Researcher: The target is an RNA-binding protein from Lachnospiraceae: MIRWEPGYLAKSKAGHDKGEIFLIIREEGEYVYLMDGKSRTMEKPKKKKKKHLQPISYRNETIAAKLMADETVMNESVRQAIQYQKNTNPKKQEDVR

The starting nanobody is: DVQLVESGGGLVQPGGSLRLSCAASGRLFSIEYMGWFRQAPGKEREFIGAILWSTGSTYYAVSEKGRFTISRDNSKNTLYLQMNSLRPEDTAVYYCAAKIKVPYRPRGSQSYYWGQGTLVTVSS

Computed backbone of the complex, before any changes:
Amino acid sequence: MIRWEPGYLAKSKAGHDKGEIFLIIREEGEYVYLMDGKSRTMEKPKKKKKKHLQPISYRNETIAAKLMADETVMNESVRQAIQYQKNTNPKKQEDVR
Amino acid sequence: DVQLVESGGGLVQPGGSLRLSCAASGRLFSIEYMGWFRQAPGKEREFIGAILWSTGSTYYAVSEKGRFTISRDNSKNTLYLQMNSLRPEDTAVYYCAAKIKVPYRPRGSQSYYWGQGTLVTVSS
């Protein structure tokens, strides 16, 4: 099942950021808004079309709840969530890097 | 506008169960998700959980592990909160909230409509 909901991760399939993993903070029609906790933050998210992303079947439940509650999501928490996904799937994570 | 009316609050014994309802009316097509919050006397309002209206996907605050369940009845445009194993610490005014679809904003995306609240008292 394809999930574009807040808190899910996605990998870029295209562009200069191909292979990078992001956390979805908002779904908006054909687009999603993305964070990586580095250059892409709640204040400066990346907006990408869904067709340029590969959804990852992992939702960070703590971050998802904070997004739904309109609470601040810390950049470090996003970086940790992305790293957790990489550590849980070593072969997939090497392909992404 | 969206209007929300909570019901089902009341007095319940510790260990008991209670189901809250929230009937939604108005511009329902604009609702992105609905959720439950609560506010105990002297405390800040606390997020309980939410449901994404289009898919039924649920989100729960980490602190609400396993005792509360959020559900919906789309035919009645009604949100539910099932509360089990209630304790005195659950005593609060419970609020239904709806977040509407708006363009993304980095800050101040406070697009919630709120119900009037329903009091739940857990006491022997």

Modeller: All structures and binding changes here are computed, not measured, and reflect how a prediction model judges each variant's interface.

Researcher: Numbering each chain sequentially, binder Y33 in CDR1 rests against target M68. What does Y33F do?

Modeller: It is predicted to weaken binding greatly, and no reliable pose emerges. Only the hydroxyl is removed, so that group probably matters, though the packing contact doesn't show why.

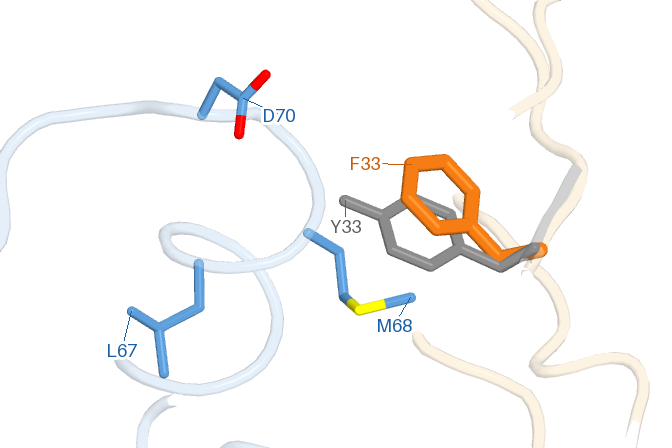
Y33F is shown near target L67, M68 and D70, with the old side chain gray, the new one orange and target residues blue. These views use one predicted model apiece and draw its polar contacts as dashes; the text goes by what most predictions agree on, which may be fewer bonds.

Researcher: Binder P103 in CDR3 grazes target R26 and E28. What about P103H?

Modeller: This mutant is a poorer predicted binder, with an uncertain placement. Proline restricts the backbone, so it may contribute by shaping the loop.

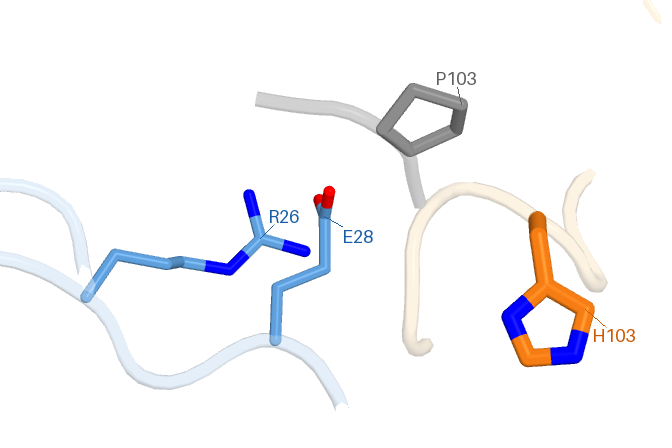
P103H appears beside target R26 and E28.

Researcher: Another CDR3 proline, P106, lies against target E43. How does P106G fare?

Modeller: Predicted binding weakens, and the model cannot settle on a complex. Glycine removes the packing ring and may loosen the loop.

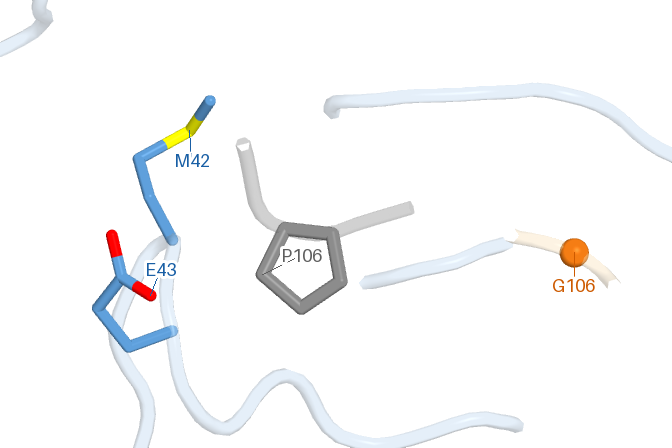
P106G is drawn with target M42 and E43.

Researcher: And P106S, at that same contact with target E43?

Modeller: It is a much poorer predicted binder, again without a dependable pose. In this sequence, serine apparently cannot replace proline's packing or rigidity.

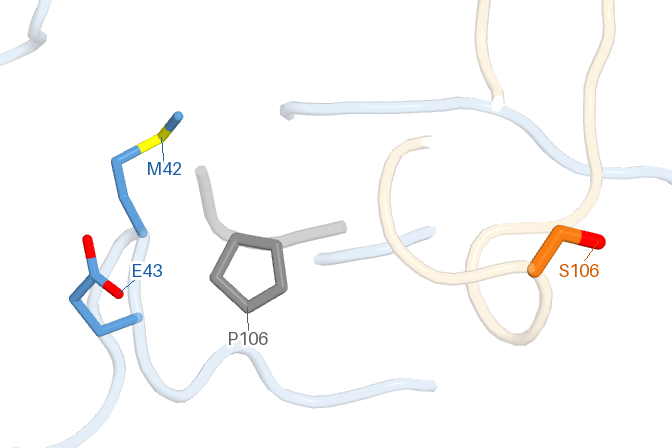
P106S is drawn with target M42 and E43.

Researcher: Binder K101 brushes target R26. What if K101W accompanies P106W, next to target E43?

Modeller: Together they are predicted to weaken binding sharply. The docking is unresolved. Two bulky rings may crowd CDR3, but neither can be blamed individually.

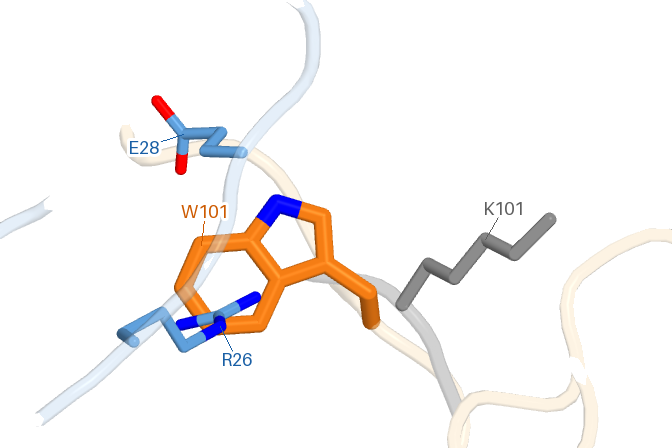
K101W is shown near target R26 and E28.

Researcher: Binder L52 in CDR2 sits against target E5. What does L52E do?

Modeller: Expected binding falls steeply, with no trustworthy pose. A carboxylate beside target E5 would plausibly be repelled.

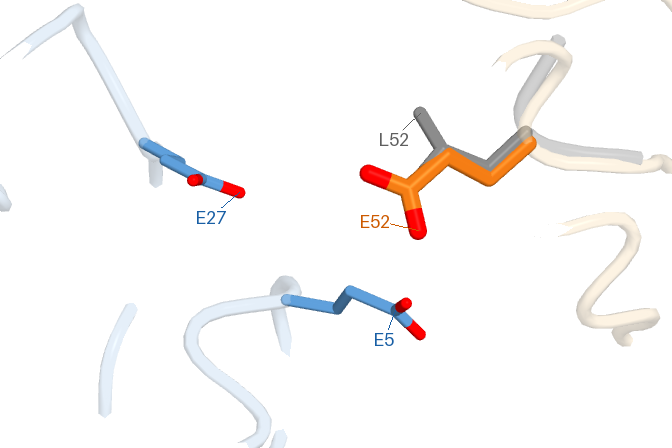
L52E appears with target E5 and E27.

Researcher: Suppose L52S and P106S come together, changing the residues against target E5 and E43.

Modeller: The pair is predicted to strengthen binding greatly and becomes the baseline. Neither serine holds a steady contact, and binder E32 loses its salt bridge to target R26, so contacts don't explain the gain. Since P106S alone is unfavorable, L52S makes the difference in this background, perhaps by relieving crowding near target E5.

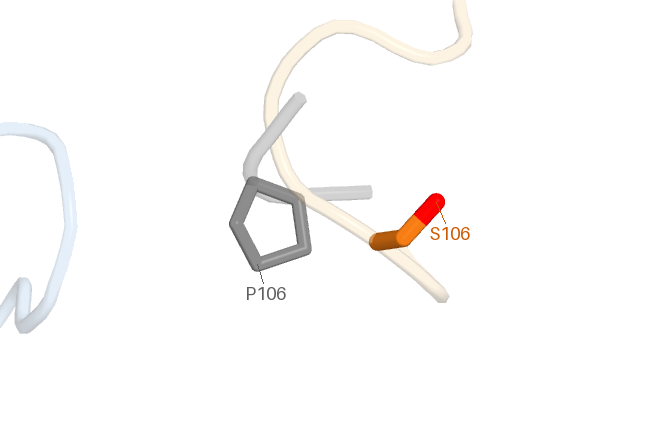
P106S is shown with no target residue close enough to draw.

Researcher: On that baseline, binder Y33 meets target M68, while S52 has no regular partner. What about Y33H with S52W?

Modeller: That mutant is a far poorer predicted binder and cannot be placed reliably. Histidine may cover the methionine less well, or tryptophan may overfill position 52.

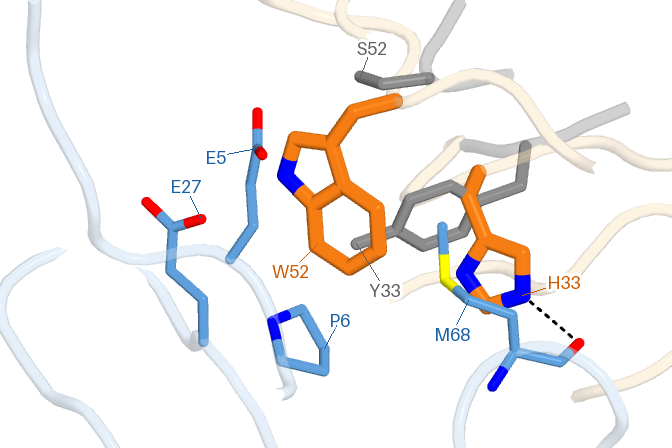
S52W and Y33H are shown with target E5, P6, E27 and M68.

Researcher: Binder E32 skims target E27, and binder S57 hydrogen-bonds to target E5. How do E32N and S57R fare?

Modeller: They weaken predicted binding substantially. N32 has no lasting contact, while R57 lies against target I2 and near target R59. Binder Y59 gains packing against target E5, and binder K99 bonds to the target L67 backbone. Charge repulsion and the lost serine bond may outweigh those gains, though the substitutions aren't separated.

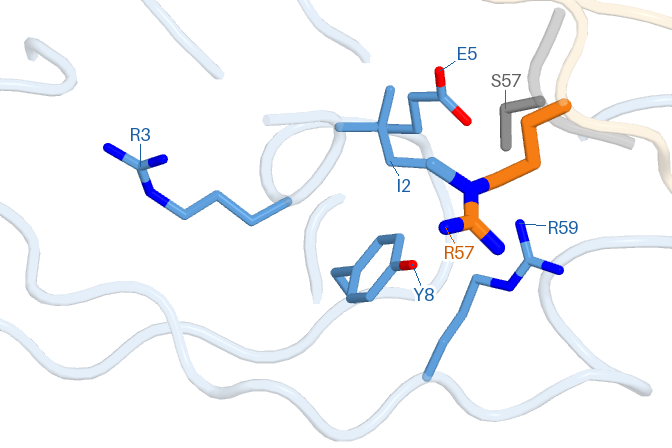
S57R is drawn among target I2, R3, E5, Y8 and R59.

Researcher: Binder S52 has no consistent contact. What happens with S52R?

Modeller: Modelled binding is much weaker. Arginine forms salt bridges with target E5 and E27, and binder Y59, V62 and K99 gain contacts, but binder T55 loses its hydrogen bond to E5. The long side chain may disturb CDR2's fit despite its complementary charge.

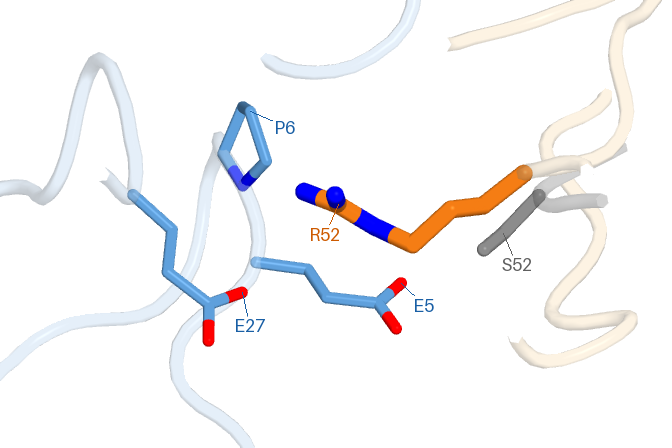
S52R appears with target E5, P6 and E27.

Researcher: Binder Y104 packs against target R26, Y33 and P45, and its backbone bonds to target E28. What if Y104W joins Y33I, at the binder's contact with target M68?

Modeller: The result is a far poorer predicted binder with no convincing pose. Isoleucine lacks a flat ring and tryptophan needs more room, so either could spoil the packing.

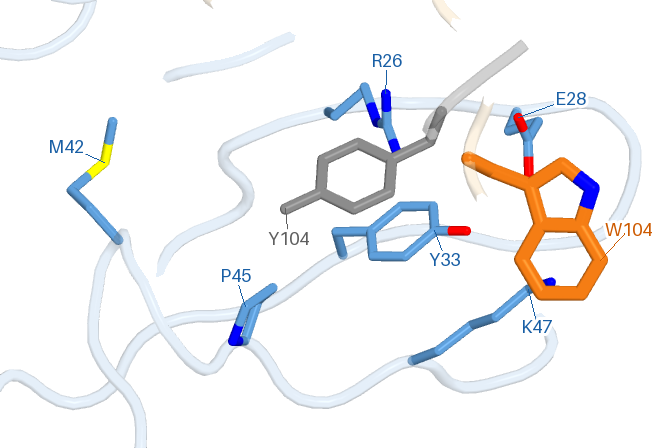
Y104W is shown among target R26, E28, Y33, M42, P45 and K47.

Researcher: Binder R107 in CDR3 lightly touches target M42 and E43. What about R107K?

Modeller: It is predicted to weaken binding greatly. Lysine keeps the charge but makes no steady contact, and losing such marginal contacts hardly explains the size of the drop.

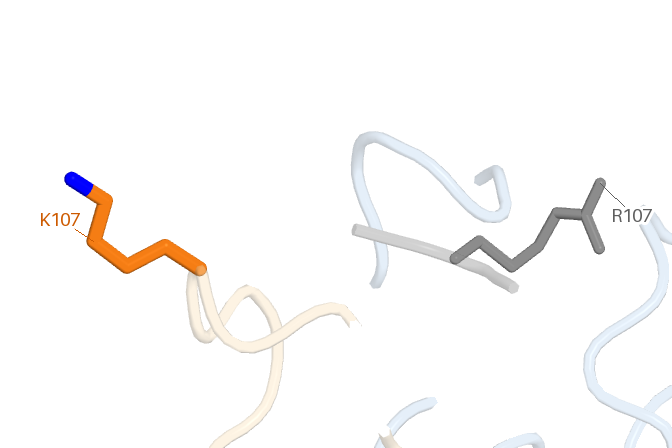
R107K is shown with no target residue within drawing range.

Researcher: Binder P103 still grazes target R26 and E28. How does P103M do?

Modeller: Predicted binding drops sharply, and the pose is uncertain. Histidine is also unfavorable here, which suggests that proline's backbone constraint matters.

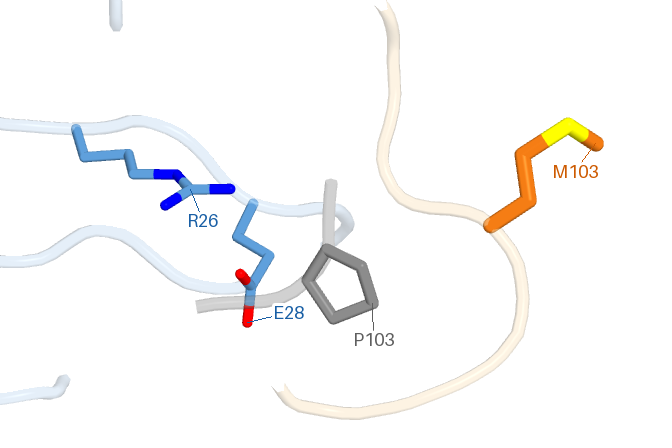
P103M appears beside target R26 and E28.

Researcher: And R107G, removing the side chain that brushes target M42 and E43?

Modeller: This is a better predicted binder and becomes the baseline. Glycine has no stable contact, but binder S52 gains a hydrogen bond to target E5. Glycine may allow a loop shape that arginine and lysine disfavor, letting the nanobody seat differently.

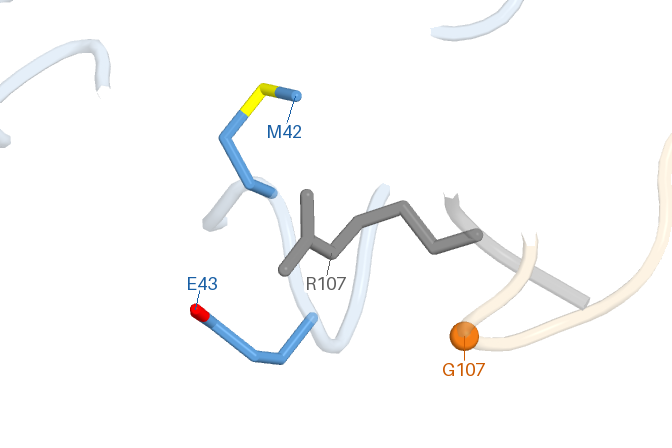
R107G is drawn with target M42 and E43.

Researcher: Binder S57 now hydrogen-bonds to target E5 and R59. Binder Y59 also bonds to E5 and rests on target R59, A64 and M68. What do S57V and Y59W do together?

Modeller: They are expected to weaken binding severely, and no clear pose remains. Both remove hydroxyls directed at target E5, a likely cost, although their shares are unknown.

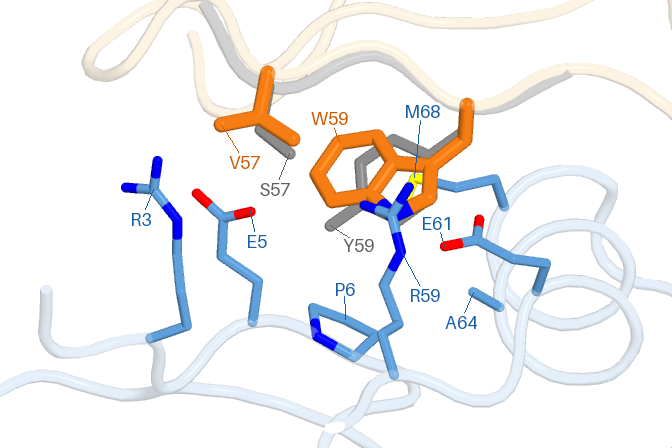
Y59W and S57V are shown with target residues including E5, R59, A64 and M68.

Researcher: Binder A50 in CDR2 just reaches target M68. What about A50W?

Modeller: It makes a much poorer predicted binder, without a reliable placement. There is probably too little room for tryptophan beside the methionine.

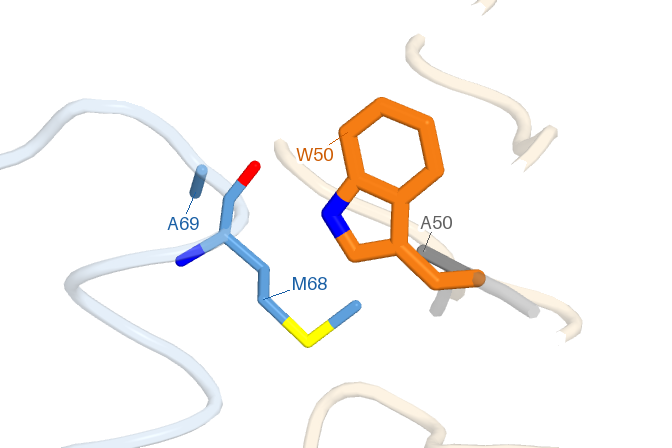
A50W appears near target M68 and A69.

Researcher: Binder E32 makes only glancing contact with target R26 and E27. What does E32D do?

Modeller: It is predicted to strengthen binding and is carried forward. Aspartate has no persistent contact, so the reason is unclear. Its shorter reach may keep negative charge away from target E27.

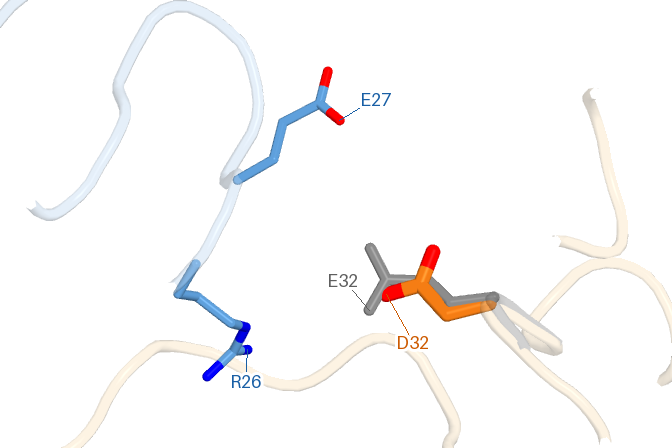
E32D is drawn with target R26 and E27.

Researcher: Which design ranks highest overall?

Modeller: The one carrying E32D, L52S, P106S and R107G, a far better predicted binder than the start: DVQLVESGGGLVQPGGSLRLSCAASGRLFSIDYMGWFRQAPGKEREFIGAISWSTGSTYYAVSEKGRFTISRDNSKNTLYLQMNSLRPEDTAVYYCAAKIKVPYRSGGSQSYYWGQGTLVTVSS

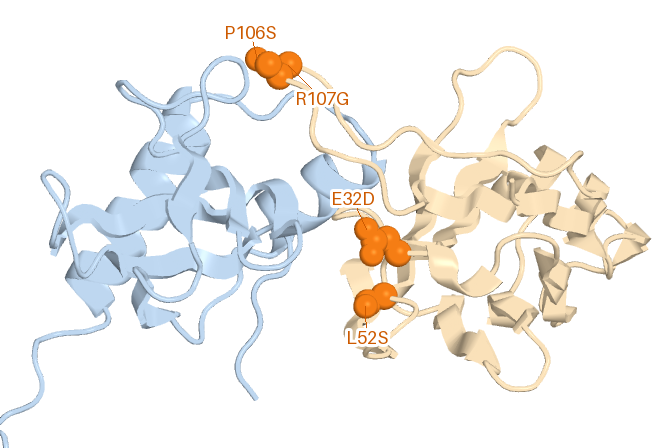
The whole complex shows the target in pale blue and the binder in pale orange, with side chains that differ from the start as orange spheres.

Researcher: What does this target want from a binder?

Modeller: The predictions favor aromatic packing around target M68, supplied by binder Y33, F47, Y59 and Y112, with a small A50 alongside. Around target E5 they favor hydroxyl groups, from binder S52, T55, S57 and Y59. In CDR3, binder Y104 covers target R26, Y33 and P45, binder V102 and Q110 hydrogen-bond to target R26, and binder K99 and S109 engage target D70.

At the binder's margins, they favor aspartate at 32, proline at 103 and glycine at 107, with serine at 106 supported only alongside S52. They argue against bulk at 50, either charge at 52, and removing the hydroxyl from binder Y33. Added salt bridges alone are a poor guide here, as the substitutions that are kept all make side chains smaller.